Client: The target is the MDMPI C-terminal domain-containing protein from Thermomonosporaceae: MDDGRTPELRLAALAAHLSARRLDVGLDSRGLRVRKAQAKGHVEDTISCRVRPEDGGRLWYFTSGGEPIAPADRVTDAAVFVLGHLAGEGR

My starting nanobody, numbered sequentially like the target, is: QVQLQESGGGLVQAGGSLRLSCAGSGRIFSKLDMAWFRQAPGKEREFVSSILMSDPSRVYRDSVKGRFTIARDNAANAVYLQMNSLKPEDTAVYYCAAETFNGQPKYWGQGTQVTVSS

Consultant: The structures and binding effects are all computed estimates, with no experiment behind them.

Client: The first candidate is D33Q, in the nanobody's CDR1. The starting design has no reliable placement, so D33 has no contacts to report. How would you describe the predicted impact on binding?

Consultant: Positive, most likely. Q33 hydrogen-bonds to the backbone of the target's L9 and rests against A12 and A13. A neutral amide that can donate a hydrogen bond probably suits this nonpolar helix face better than a short acid. This becomes the working design.

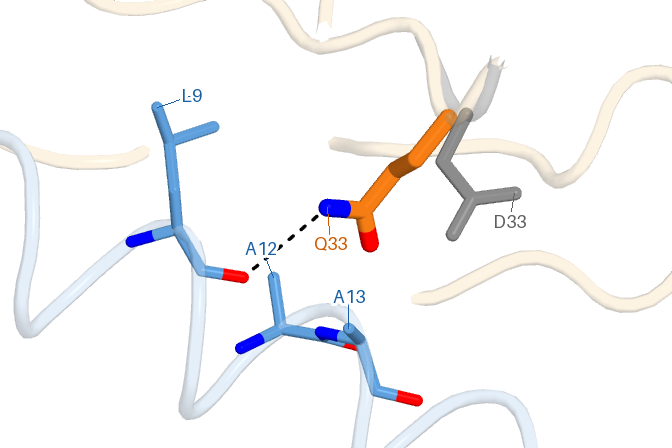
D33Q beside the target's L9, A12 and A13, with the old side chain gray, the new one orange and target residues blue. Here and below, any dashes link polar atoms that lie close in one sampled model; the description keeps to bonds found in a majority of the models.

Client: In CDR2, S57 lies against the target's A16. Is the S57F variant expected to hold on as well as before?

Consultant: Yes, about as well. F57 touches the target's A20 instead, apparently trading one small contact for another. We keep serine.

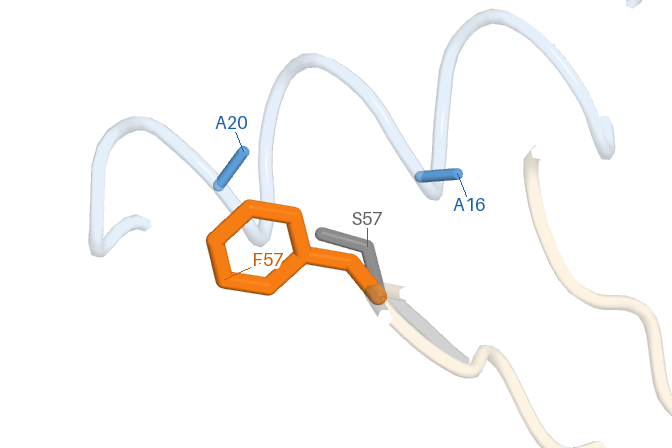
S57F with the target's A16 and A20.

Client: L52, also in CDR2, contacts the target's A16. Is binding predicted to be tighter or looser after L52F?

Consultant: Tighter. F52 settles on the target's A13. Alanines leave a helix surface low and open, which a flat ring may cover better than leucine does. L52F joins the working design.

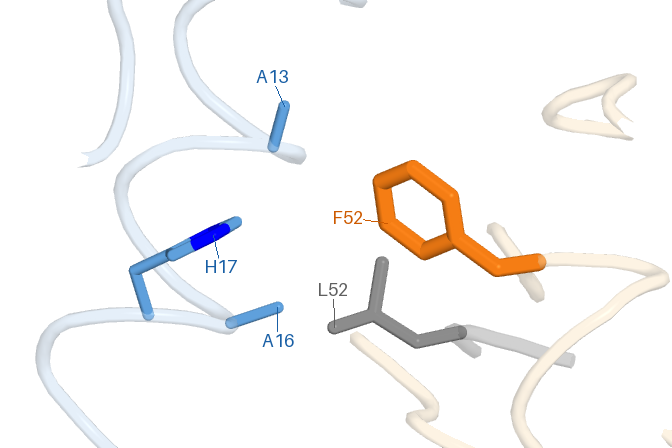
L52F with the target's A13, A16 and H17.

Client: S50 in CDR2 just grazes the target's A12. I'd welcome your opinion on whether S50E pushes predicted affinity up or down.

Consultant: Down, and sharply. The nanobody no longer finds a dependable placement, so there are no new contacts to read. Possibly a longer, charged side chain cannot fit so close to the nonpolar helix face. S50 stays.

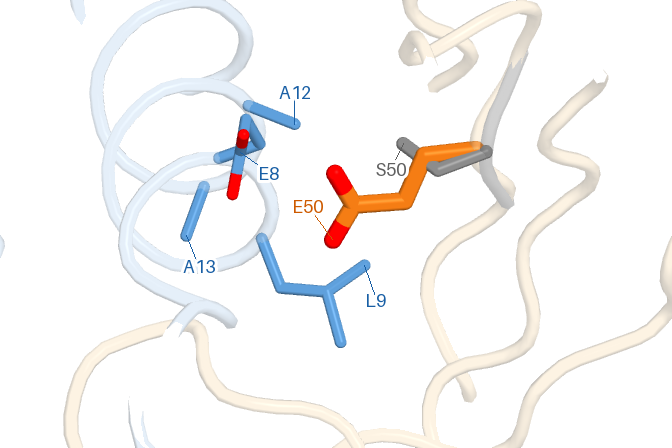
S50E with the target's E8, L9, A12 and A13.

Client: Our Q33 hydrogen-bonds to the backbone of the target's L9. Does the Q33Y variant hold on more tightly in the model?

Consultant: Seemingly not; its grip loosens. Y33 bonds to the target's A13 backbone instead and touches A13 and A16. The nanobody moves, gaining a salt bridge from its D55 to the target's R22 but losing contacts made by its F37, F52 and D62. The ring may be too bulky for the earlier arrangement, so we retain glutamine.

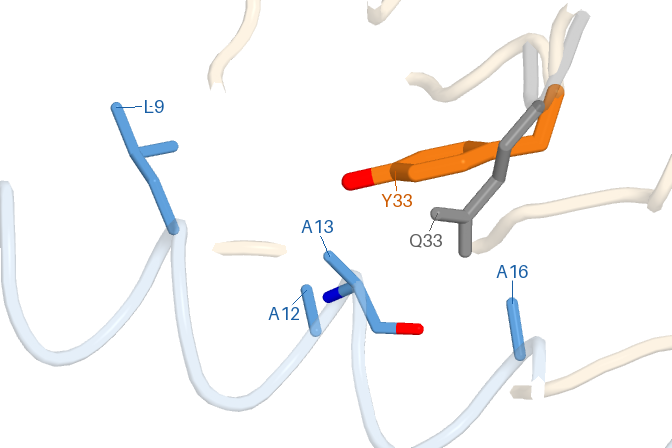
Q33Y with the target's L9, A12, A13 and A16.

Client: This candidate combines F101E, G103F and P105V in CDR3. F101 brushes the target's R10, while G103 and P105 make no lasting contact. What is the predicted impact?

Consultant: Strongly positive, most likely. F103 lies against the target's R10 and D73. V105 touches the target's T6 and L9 and hydrogen-bonds through its backbone to T6, while E101 has no stable partner. Our Q33 and A35 also close on the target's L9, and our F37 reaches its R5.

A ring can lie along an arginine, and replacing proline frees a backbone NH, so both are plausible contributors, though the effects cannot be separated. All three mutations enter the working design.

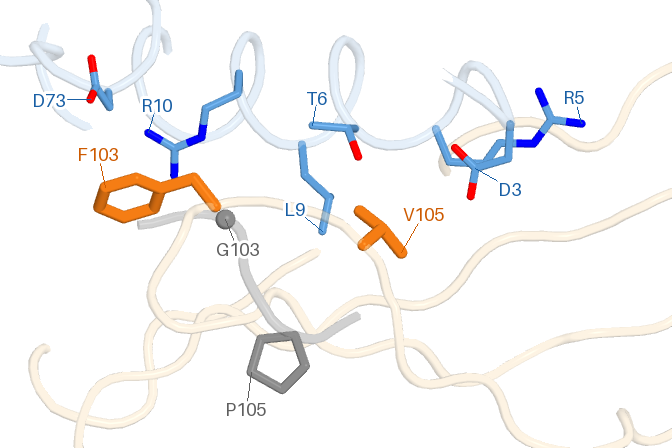
P105V and G103F with the target's R5, T6, L9, R10 and D73.

Client: E99 in CDR3 touches the target's L9 and forms a salt bridge with its R10. Should the E99I variant hold on as well as before?

Consultant: No, it is predicted to hold on far less well. I99 still touches L9, but the salt bridge is gone, and our Q33 and A35 lose their hold on L9. New contacts from our F47 and F103 don't compensate. The charge pair probably helps seat the whole helix, so E99 stays.

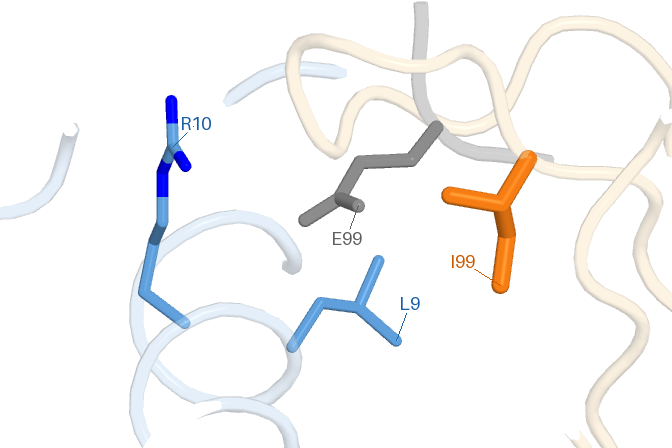
E99I with the target's L9 and R10.

Client: Q104 in CDR3 only skims the target's T6. Tighter or looser predicted binding after Q104L?

Consultant: Neither, really. L104 meets the target's G4 and R5. Our V105 gains a backbone bond to the target's G4 while losing its T6 bond and L9 contact, and our F37 slides from the target's R5 to T6. These exchanges seem to cancel, and the working design is unchanged.

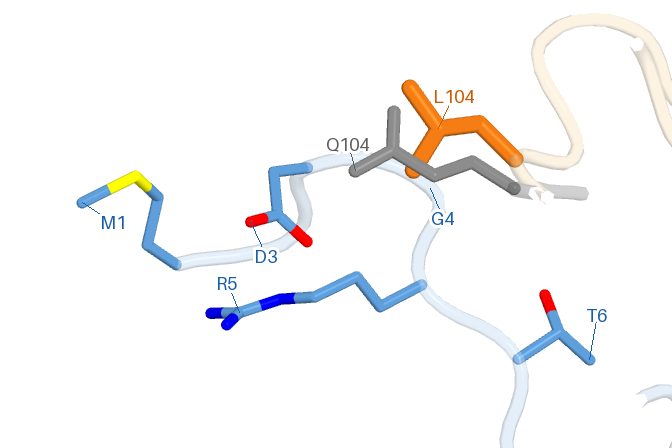
Q104L with the target's G4, R5 and T6.

Client: Our V105 sits against the target's T6 and L9, with a backbone bond to T6. In your view, does V105Y push expected affinity up or down?

Consultant: Down. Y105 touches the target's L9 and A13, but the T6 bond disappears and the nanobody repositions, taking its Q33 and A35 off L9. The large ring likely disturbs the fit around that leucine. We keep valine.

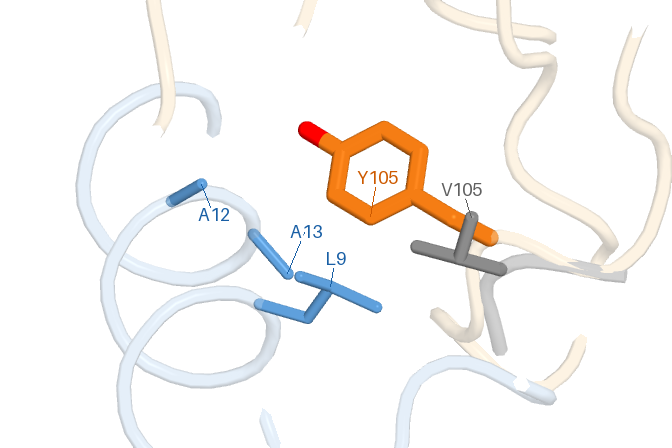
V105Y with the target's L9, A12 and A13.

Client: Consider Q33R, E99D and F103H together. Q33 and E99 touch the target's L9, Q33 bonds to its backbone, E99 pairs with the target's R10, and F103 covers R10 and D73. Does this variant grip more tightly?

Consultant: Seemingly not; its predicted grip loosens greatly. R33 and D99 make no persistent contact, and H103 only grazes the target's A13 and V75. Our A35 leaves the target's L9, and our V105 leaves its T6. Aspartate may be too short to pair with R10, but no single mutation can be blamed. None is kept.

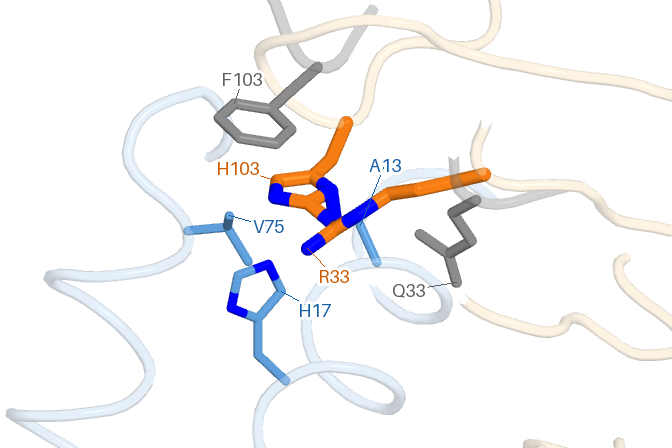
F103H and Q33R with the target's A13, H17 and V75.

Client: Another candidate has A35V in CDR1, V59I in CDR2 and V105I. A35 touches the target's L9, V59 its A12 and A16, and V105 its T6 and L9. How would you describe the expected impact?

Consultant: Very negative, most likely. V35 loses the target, I59 meets the target's A15, A16 and V25, and I105 retains only L9. Our F37 loses the target's R5 and E8, and our W108 loses R5. Each side chain grows only a little, but together they may overfill a snug interface. We discard all three.

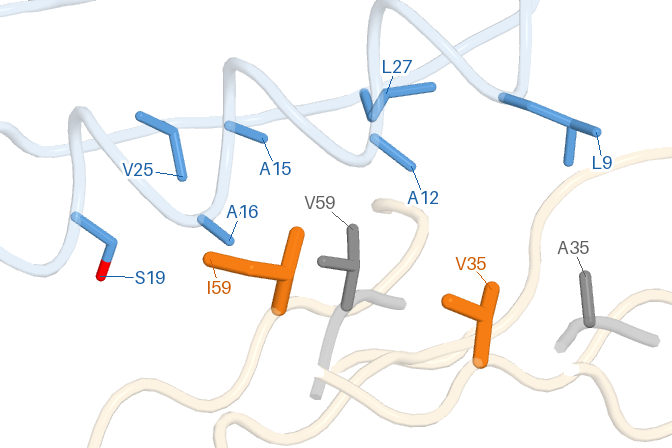
V59I and A35V with the target's L9, A12, A15, A16 and V25.

Client: Back at our Q104, with its faint touch on the target's T6, does the Q104E variant hold on as well in the model?

Consultant: Yes, just as well. E104 contacts the target's G4, and our V105 again exchanges its T6 bond and L9 contact for a backbone bond to G4. With leucine and glutamate both tolerated, this side chain appears to matter little. Q104 remains.

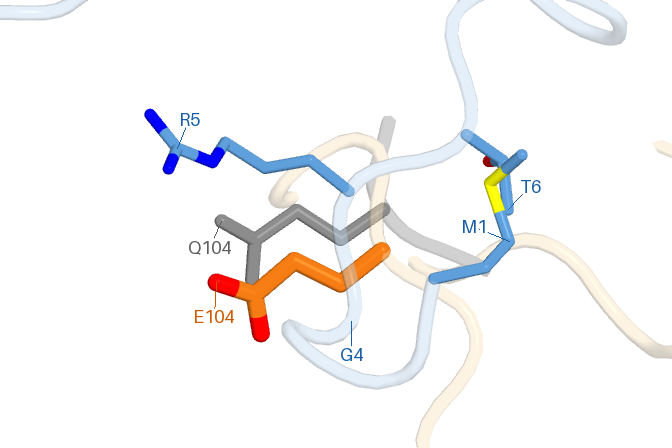
Q104E with the target's M1, G4, R5 and T6.

Client: Our F52 rests on the target's A13. Tighter or looser computed binding after F52Y?

Consultant: Neither, really. Y52 covers the same alanine. Our F47 gains a backbone bond to the target's E8, while our F37 loses its contact with the target's L9. The ring seems to be what counts, with the hydroxyl adding little. We stay with phenylalanine.

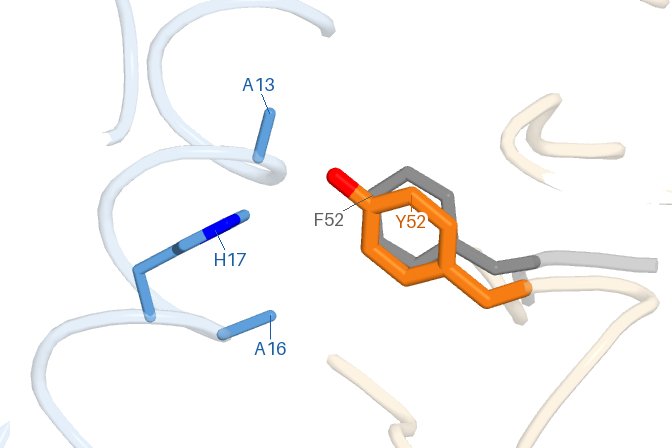
F52Y with the target's A13, A16 and H17.

Client: Take E99Q, F103V and V105Y together. E99 contacts the target's L9 and R10, F103 its R10 and D73, and V105 its T6 and L9. Would you expect affinity to go up or down?

Consultant: Far down, by the prediction. Q99 and Y105 make only glancing contacts, and V103 touches the target's D73 and V75 but not R10. The nanobody shifts, and its Q33 and A35 leave the target's L9. This resembles V105Y alone, and losing the salt bridge plausibly adds to the damage. The working design stands.

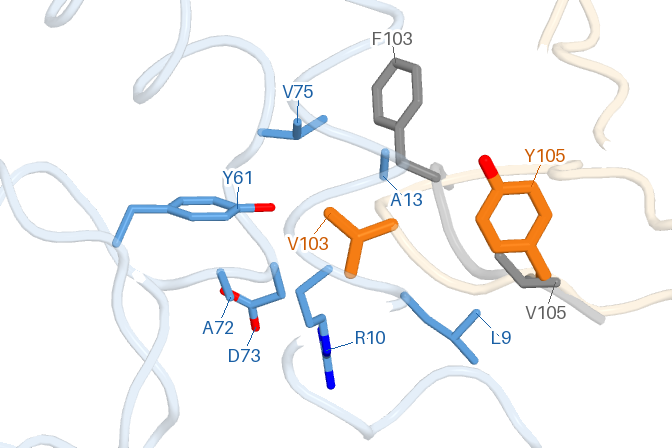
V105Y and F103V with the target's L9, R10, A13, D73 and V75.

Client: What about V105K, replacing our valine that lies against the target's T6 and L9? Does that variant hold on more tightly?

Consultant: Seemingly not; its modelled grip loosens. K105 finds no lasting partner. Our K106 picks up a hydrogen bond to the target's T6, but our A35 loses the target's L9. A long, charged chain probably fits poorly where compact valine sat, so V105 stays.

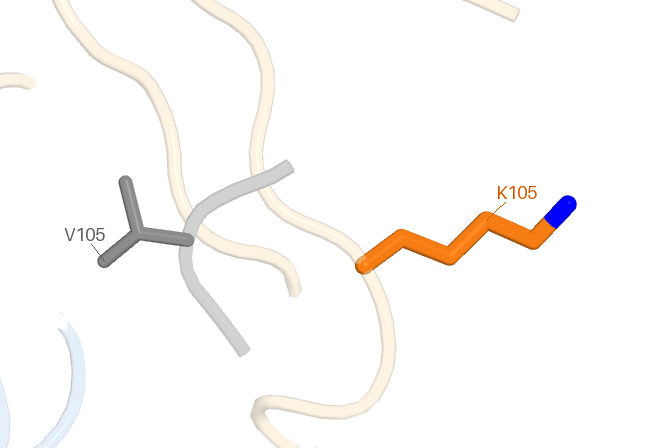
V105K, with no target residue near enough to be drawn.

Client: This candidate combines F52L, E99L and V105L. F52 touches the target's A13, E99 its L9 and R10, and V105 its T6 and L9. What impact is predicted?

Consultant: Strongly negative, most likely. L52 returns to the target's A16, L99 disengages, and L105 retains only the target's L9. Our R61 gains a salt bridge with the target's E8, but our Q33 and A35 lose L9. The result fits the earlier preferences for a ring at 52 and glutamate at 99, without isolating either. None is adopted.

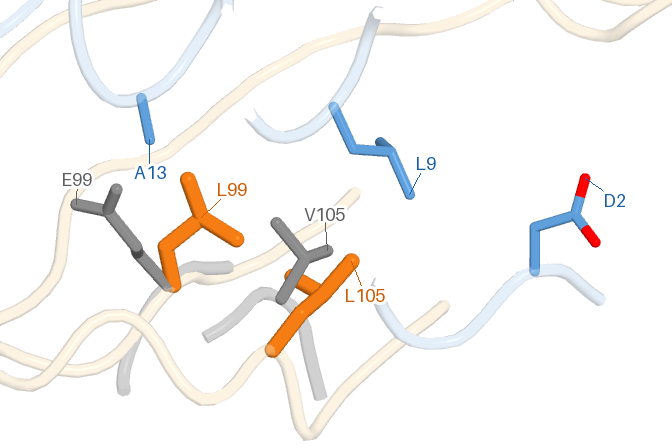
V105L and E99L with the target's D2, L9 and A13.

Client: Which design comes out best overall?

Consultant: The one carrying D33Q, L52F, F101E, G103F and P105V. It has a confidently modelled interface and is predicted to bind far better than the start: QVQLQESGGGLVQAGGSLRLSCAGSGRIFSKLQMAWFRQAPGKEREFVSSIFMSDPSRVYRDSVKGRFTIARDNAANAVYLQMNSLKPEDTAVYYCAAETENFQVKYWGQGTQVTVSS

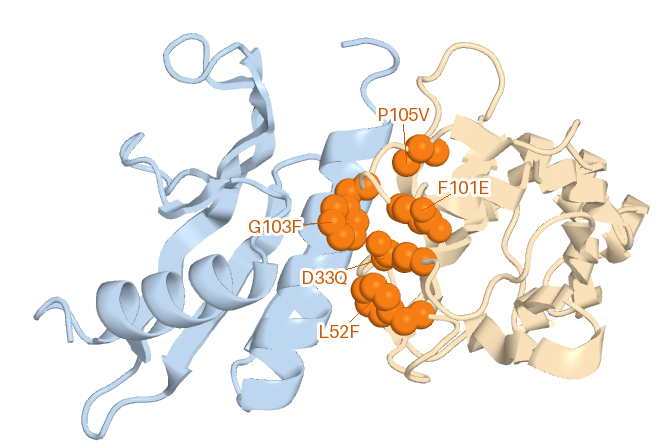
The final complex, with the target pale blue, the binder pale orange and side chains that differ from the start as orange spheres.

Client: So what does this target want from a binder?

Consultant: The predictions favor a close fit around the target's helix from R5 to A16, centered on L9. The nanobody surrounds that leucine with Q33, A35, F37, F47, E99 and V105. The single mutations support glutamine at 33 to bond with the helix backbone, glutamate at 99 to pair with the target's R10, an aromatic ring at 52 over the target's A13, and compact valine at 105. Phenylalanine at 103 and the small A35 and V59 also look suitable, though their evidence comes only from combined mutations.

The nanobody's framework contributes too, although it was not varied: W108 meets the target's R5, while D62 and K65 bond to the target's strand at L27 and V25, and D62 pairs with its R33. Binder positions 57 and 104 appear tolerant.

The predictions argue against glutamate at binder position 50, tyrosine at 33, tyrosine or lysine at 105, and giving up glutamate at 99. New contacts elsewhere are not expected to make up for disturbing the fit around the target's L9.